Biochemist: What surface does this 85-residue minibinder cover on its target, a cyclase from Pleosporales?

The target sequence is: MRLNPNNDASTFPKRGELPHVAGTPEGAAWFWGGSDELGRLNLLTPSRVLAATSTAKSGHTISLSLPLNLPSPPLFSRKPLSHSIRPLGPGAFDDELALNTQSSSQWDGFRHFADPRTGYFYNGVLSEEILDEEGDVDVDSSADSSPSSGEDGAQNGAAGAKRARGKETRKLGIDAWAKRGIVARGVLLDVWSWAQRTPGMRYDAFTAHPISAADLRACALAQGTQLQTGDILLVRTGWLATYLSLPAADKSHRAALPLMQHHYAGLSSSPGTKDFLHDGYFAVAAADNAHFEVWPPQSFEESLHACMLPLWGMPIGELWDLEGLARQCECEGRWEFLLVSAPGDVPGGVGSAPNAVAIF

The starting binder is: GEEEFEKAFKRVLKYFEKPLKYFAAAGLDPKQILQEFKDMSRYFLKQQKKADKKKDKDKDKKLDGDEIEAILRRAVRYFMLFKGS

A model of the two together, with the target as the first chain:
């Protein structure tokens, strides 16, 4: 099935109505063609992007990125940012960075997470199409001549079967998103502020508190926010606000916790939350917490990561800095804005800093 | 029981040979990584027992070693997807 990306969500299949397609995983929503690498980013059509620009009114800009070295120390035993500044001569400097793309504000690319039941990545891509068993994404093309190795130079950009690792072997690389550019209407659901102000709804972001579809809808109603097809949905869970309030020693202690001793508020993976995220046909969802969904998960096969990336082709953002954004939304009395994200163009990449900016 | 879990756990450790070398080269403590996986494995077993009771109340039999190993093999995949880097 191929959908027209300019259509409204009301014309698209709901999660409970997804077609059963032979050779695809149950619940797959692969609607953009067999060669597609964009998933729901296809909803960001020129007309929808143009309409989104009209949400920019005051000209205030808010960065949605943490400093690359935060959280510090990194969660989940990930490598810290390495930054060196080098003199080149009198009055001149270069610098170099080494980082894990999952340690700070991030996009989770489609290479990040497969369907745990089947091993399929988005659109039927398999692990061997991403990396070989022994090493590099790119195998030296000089060692292997393909049928196209009768090469006269004009018809052959890549050599051999191992050479097929060029753009085709880098299927689902985040470079596809970078080349597209991500421009949309952004919407903030400030669940943290809503819950803190609503009697009986307060929670501690450092608990395994599930945010339900009912909570998201109640938050949207209280804000006067209407969600639209192709929106980038941002959810403020309060995780970052809580983290930033900690003394350095407490941040260090938390970073040293074993994986299953972390407890973080996040979106529920209940059927109702899945229906909300799927059927709204948002282009992307992102949050200020480390895992997007509640941690630890209730079921690994029923997790939001297990459906959003591989089944729906729906990008996930994590550790987005929503603190300045939340303040600006309150100041302007609106929770919609123009959102621009320019992921790093790393061929075959798994994730990227989002480099996202909200424009009011 | 515990004896069956430990046998199954040892069988799935083979999937960690390459990842543990990678983690050690990156300066991560392999002993801590394995303990985190063991903790996640016990969580998955607990969640599987809850799910089995919901579907069939007569399913009060203890999981055998092959069933535990199958659950732990799924836990390896999930652990690598969330922990992996």
């Amino acid at each position: 099935m191929r959908l027209n990306p300019n259509n409204d969500a009301s014309t698209f299949p709901k999660r409970g109505e997804l077609p059963h397609v032979a050779g695809t995983p149950e619940g797959a929503a692969w609607f953009w063609g067999g060669s597609d690498e964009l998933g729901r980013l296809n909803l960001l059509t020129p007309s929808r992007v143009l309409a989104a620009t009209s949400t920019a009114k005051s000209g205030h800009t808010i960065s949605l990125s943490l400093p690359l070295n935060l959280p510090s120390p990194p969660l989940f035993s990930r490598k810290p940012l390495s930054h060196s500044i080098r003199p080149l001569g009198p009055g001149a400097f270069d610098d170099e960075l080494a980082l894990n793309t999952q340690s700070s504000s991030q996009w989770d690319g489609f290479r990040h997470f497969a369907d745990p039941r089947t091993g399929y990545f988005y659109n039927g891509v398999l692990s061997e199409e991403i990396l070989d068993e022994e090493g590099d994404v790119d195998v030296d093309s000089s060692a292997d001549s393909s049928p196209s190795s009768g090469e006269d130079g004009a018809q052959n950009g890549a050599a051999g079967a191992k050479r097929a690792r060029g753009k085709e072997t880098r299927k689902l690389g985040i470079d596809a998103w970078a080349k597209r550019g991500i421009v949309a209407r952004g919407v903030l659901l400030d669940v943290w502020s809503w819950a803190q102000r609503t009697p009986g709804m307060r929670y501690d972001a450092f608990t395994a508190h599930p945010i339900s579809a009912a909570d998201l809808r109640a938050c949207a109603l209280a804000q006067g926010t209407q969600l639209q097809t192709g929106d980038i949905l941002l959810v403020r869970t309060g995780w970052l606000a809580t983290y930033l309030s900690l003394p350095a020693a407490d941040k260090s202690h938390r970073a040293a916790l074993p994986l299953m001793q972390h407890h973080y508020a996040g979106l529920s993976s209940s059927p109702g939350t899945k229906d909300f995220l799927h059927d709204g046909y948002f282009a992307v969802a992102a949050a200020d917490n480390a895992h997007f969904e509640v941690w630890p998960p209730q079921s690994f096969e029923e997790s939001l990561h297990a459906c959003m990336l591989p089944l729906w082709g729906m990008p996930i953002g994590e550790l987005w800095d929503l603190e300045g954004l939340a303040r600006q939304c309150e100041c302007e009395g609106r929770w919609e804005f123009l959102l621009v994200s320019a992921p790093g163009d790393v061929p075959g990449g798994v994730g990227s800093a989002p480099n996202a900016v909200a424009i009011f | 029981g515990e004896e069956e879990f430990e046998k199954a756990f040892k069988r799935v450790l083979k999937y960690f040979e390459k990842p543990l070398k990678y983690f050690a080269a990156a300066g991560l403590d392999p002993k801590q990584i394995l303990q985190e996986f063991k903790d996640m494995s016990r969580y998955f077993l607990k969640q599987q027992k809850k799910a089995d009771k919901k579907k069939d109340k007569d399913k009060d039999k203890k999981l055998d070693g092959d069933e535990i190993e199958a659950i732990l093999r799924r836990a390896v995949r999930y652990f690598m997807l969330f922990k992996g880097s």

Structural biologist: Mostly loops. The binder's second and third helices lie across the target's hydrophobic F113, L259, M260, W295 and F300, with its acidic E301 alongside. All structures and binding effects here are computed predictions, not laboratory measurements.

Biochemist: Would the binder mutations M40K+R74E be worth keeping?

Structural biologist: No, predicted binding declines sharply, and the mutant cannot be placed reliably. Binder M40 rests against target L259, M260 and W295, while binder R74 forms a salt bridge with target E301. Burying a charge and pairing two acids could each be responsible.

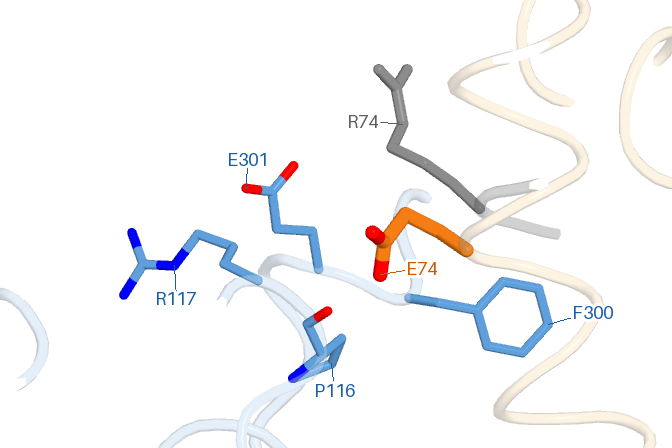
R74E near target P116, R117, F300 and E301, with the old side chain gray, the new one orange and target residues blue. In every panel, a dashed line is a polar contact in that particular model; some don't hold up in repeat predictions, and the text doesn't count them.

Biochemist: What does M40F do to target engagement?

Structural biologist: Engagement is predicted to be far stronger, making this the incumbent. The ring, on helix 2, keeps target M260 and trades L259 and W295 for F300, plausibly a good aromatic match. The binder shifts: its Y43 loses a backbone hydrogen bond, but its Q47 bonds to the backbone of target P297 and Q298, and its F44 reaches target E301.

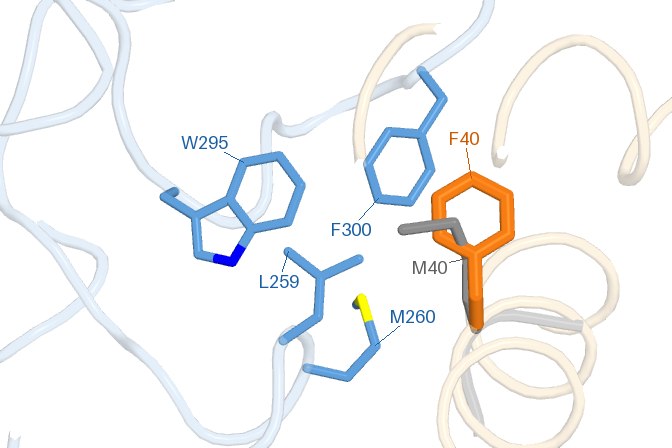
M40F with target L259, M260, W295 and F300.

Biochemist: How does L28Q rank against the incumbent?

Structural biologist: About level in predicted binding, so leucine stays. Either side chain at this loop position touches target S77, which suggests the contact needn't be hydrophobic.

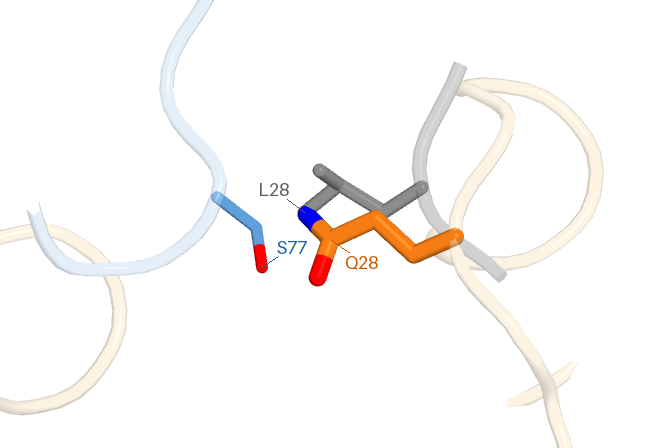
L28Q beside target S77.

Biochemist: Is K18R+R77K worth adopting?

Structural biologist: Not especially; modelled binding barely changes. Binder position 18, on helix 1, has no lasting target contact either way. On helix 3, lysine reproduces arginine's packing and hydrogen bond to the backbone of target P116.

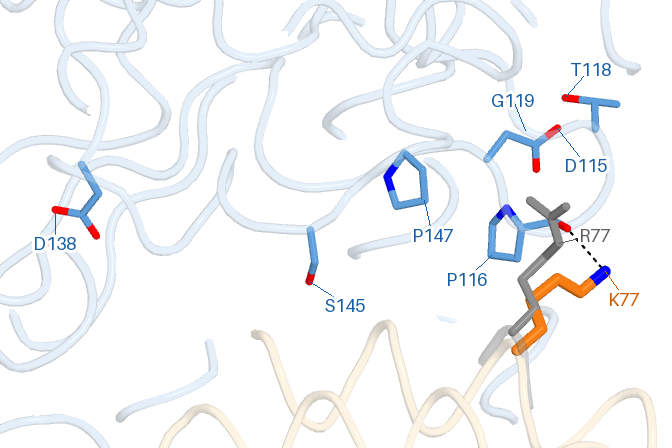
R77K near target D115, P116, T118 and G119.

Biochemist: What do you predict for D39F+Y78L?

Structural biologist: Probably weaker engagement, so neither is kept. Binder position 39 still meets target M260, and position 78 still meets target P116, F300 and E301. However, the binder shifts, and its Q47 loses contact with target S299 and a hydrogen bond to the F300 backbone. That may be the cost, though neither mutation can be singled out.

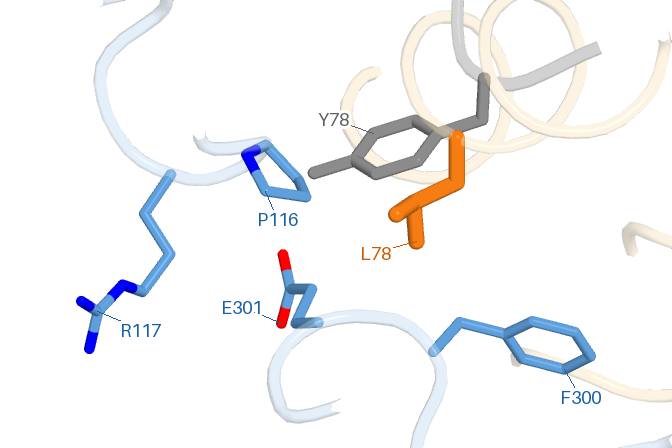
Y78L with target P116, R117, F300 and E301.

Biochemist: Where does E36L rank?

Structural biologist: Below the incumbent in predicted binding. Binder E36, on helix 2, lies against target P258 and L259 and hydrogen-bonds to the L259 backbone. Leucine cannot make that bond and retains only P258, while binder D39 loses target M260. The glutamate looks like an anchor.

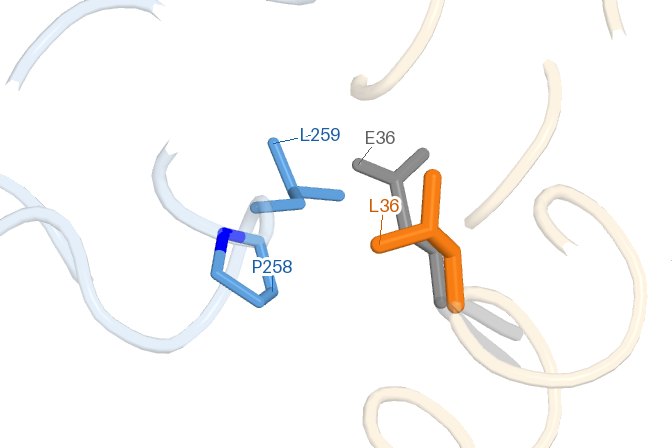
E36L beside target P258 and L259.

Biochemist: Would E36K be worth keeping?

Structural biologist: No, computed binding falls steeply, with no dependable bound arrangement. Lysine cannot accept the backbone hydrogen bond either, and reversing the charge may add a further penalty.

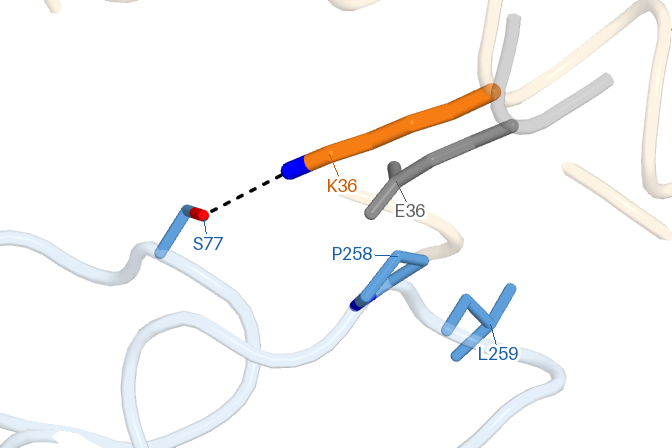
E36K near target S77, P258 and L259.

Biochemist: What should L81Y+K83M do to engagement?

Structural biologist: Probably little, so the incumbent stands. On helix 3, tyrosine adds target A114 to leucine's contacts with F113 and P116. Methionine loses lysine's hydrogen bond to the target F76 backbone and only grazes L259. The binder also shifts, and its S85 leaves target H112. Gains and losses may cancel.

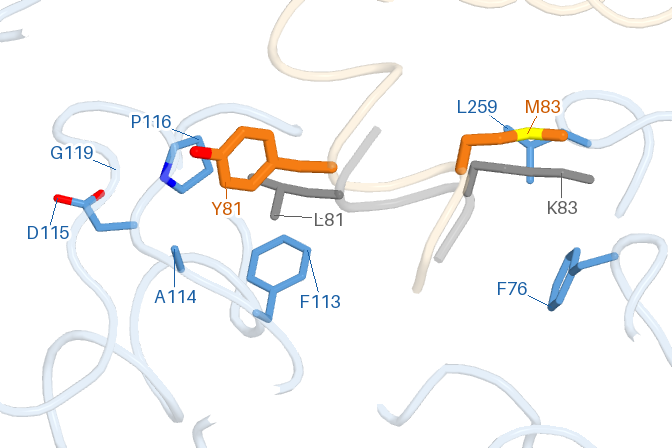
L81Y+K83M with target F76, F113, A114, P116 and L259.

Biochemist: How does L28Y+Y43V compare with the incumbent?

Structural biologist: Above it in predicted binding, so both mutations carry forward. Binder position 28 still touches target S77. On helix 2, valine keeps target M260 and adds F300. A compact hydrophobic residue may fit better there, but the two mutations aren't separated.

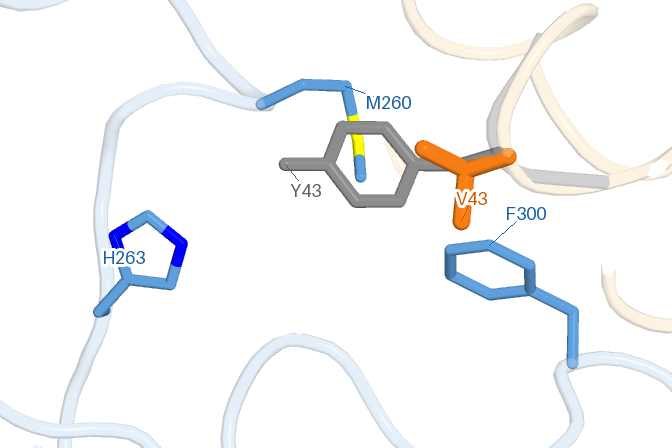
Y43V with target M260, H263 and F300.

Biochemist: Is there a case for keeping Y22D+F79M?

Structural biologist: Not much; predicted binding hardly moves. Aspartate on helix 1 gives up tyrosine's contact with target V139, while methionine on helix 3 takes over phenylalanine's place against target L259. Binder L81 gains target H305 and A306 as binder F82 loses target F113, perhaps an even exchange.

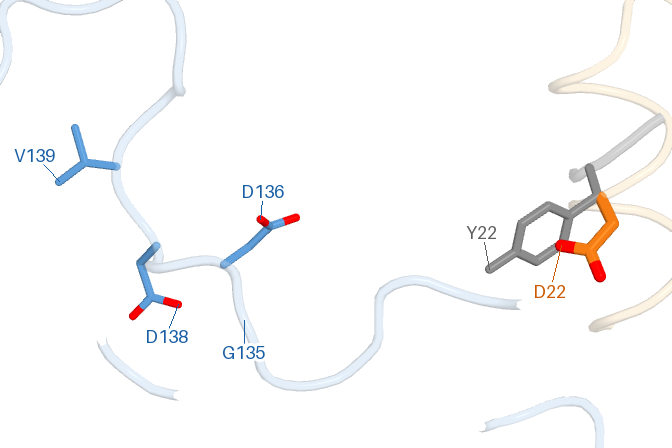
Y22D near target D136, D138 and V139.

Biochemist: What consequence do you expect from Q47M+Y78A?

Structural biologist: Probably no change in engagement, so neither stays. Methionine still lies along target Q298, S299 and F300, without glutamine's backbone hydrogen bonds. Alanine loses target P116 and E301 and merely brushes F300. The contacts don't explain why those losses cost so little.

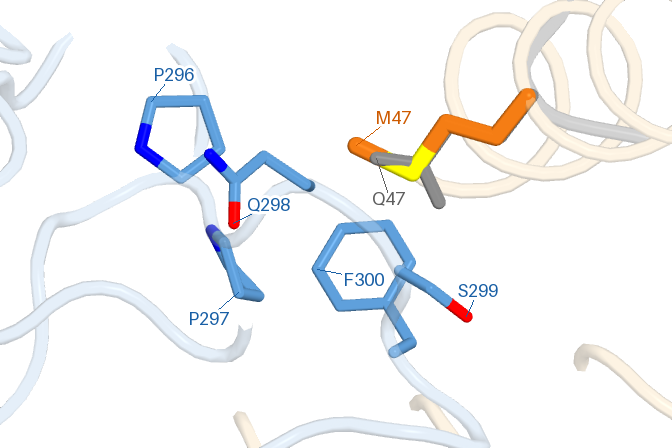
Q47M along target P297, Q298, S299 and F300.

Biochemist: Where would you place Y22N+Y28H?

Structural biologist: Level in modelled binding, leaving the incumbent in place. Asparagine loses target V139, while histidine stays against target S77 and adds a hydrogen bond to its backbone, with no evident net benefit.

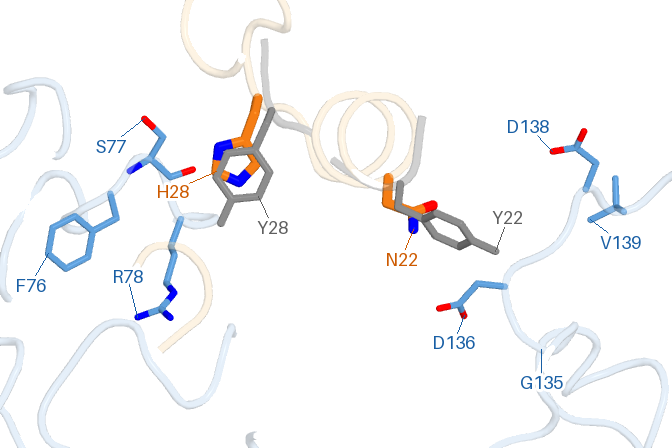
Y22N+Y28H with target F76, S77, R78 and V139.

Biochemist: If Y78S+M80Q were adopted, would it be worth keeping?

Structural biologist: Yes, predicted binding improves, and this mutant becomes the incumbent. Both sites are on helix 3. Serine only skims target P116, F300 and E301, where tyrosine sits closely, and binder position 80 has no persistent target contact before or after. Binder L81 gains target A114, but the contacts don't clearly explain the improvement or show which mutation supplies it.

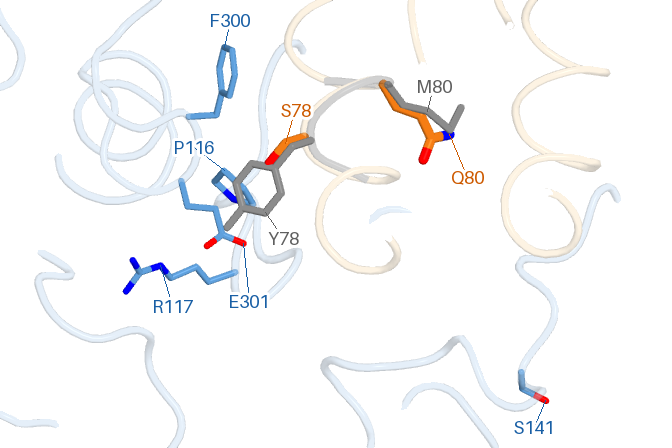
Y78S+M80Q with target P116, R117, F300 and E301.

Biochemist: What is your prediction for K83R?

Structural biologist: Probably unchanged engagement, so lysine remains. Arginine preserves the hydrogen bond to the target F76 backbone and the contact with L259, adding some packing against F76. Either long, basic donor seems to serve.

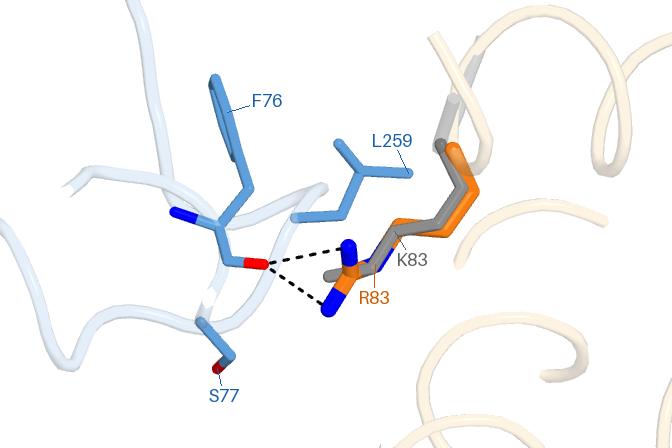
K83R near target F76, S77 and L259.

Biochemist: How should Y22A+F40Y be ranked?

Structural biologist: Level with the incumbent in predicted binding, so it isn't adopted. Binder Y22 now only grazes target E133 and V137, and alanine drops those contacts. Tyrosine at binder position 40 meets target M260 and F300 just as phenylalanine does, suggesting the ring is what counts.

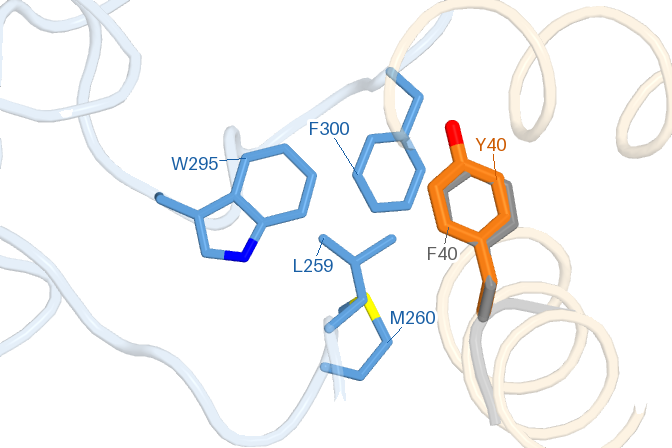
F40Y with target L259, M260, W295 and F300.

Biochemist: Would Y22A alone be worth keeping?

Structural biologist: Not especially; computed binding is about the same. Losing those glancing contacts appears harmless, which also implies that F40Y is roughly neutral.

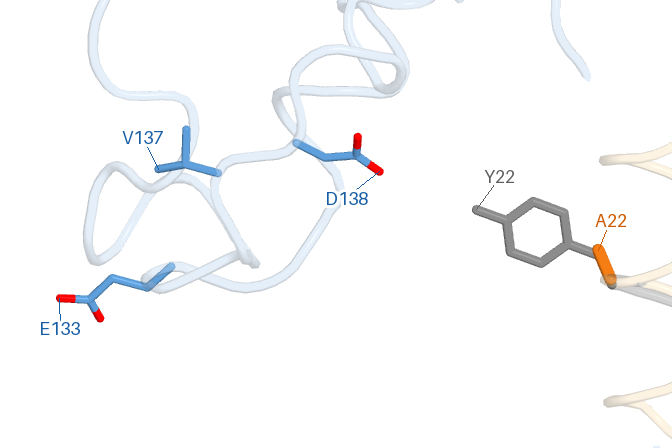
Y22A near target E133, V137 and D138.

Biochemist: Which design ranks best overall?

Structural biologist: The one carrying L28Y+M40F+Y43V+Y78S+M80Q. It has a confidently modelled interface and is predicted to bind far better than the start.

Its sequence is: GEEEFEKAFKRVLKYFEKPLKYFAAAGYDPKQILQEFKDFSRVFLKQQKKADKKKDKDKDKKLDGDEIEAILRRAVRSFQLFKGS

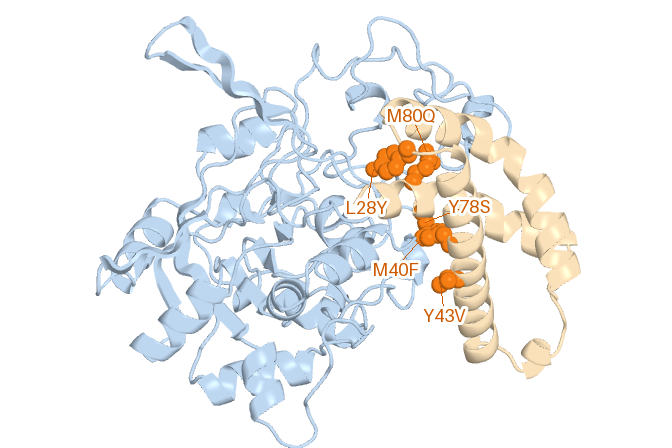
The final complex, with the target pale blue, the binder pale orange and side chains that differ from the start as orange spheres.

Biochemist: So what does this target want from a binder?

Structural biologist: The predictions most clearly favor an aromatic ring at binder position 40, against target M260 and F300, and glutamate at binder position 36, bonding to the target L259 backbone. They also favor the binder's compact V43 together with Y28, and its small S78 together with Q80, though only as pairs.

In the modelled interface, the binder's hydrophobic F44, F79, L81 and F82 cover target F113, L259, W295 and F300. Binder R74 pairs with target E301, while binder Q47, R77 and K83 hydrogen-bond to the target backbone. Lysine or arginine appears to suit binder positions 77 and 83, and positions 22 and 28 tolerate variety.

The predictions argue against leucine or lysine at binder position 36, against M40K+R74E and against D39F+Y78L. They favor preserving the polar anchors around a well-fitted hydrophobic patch, since extra contacts alone often bring no gain.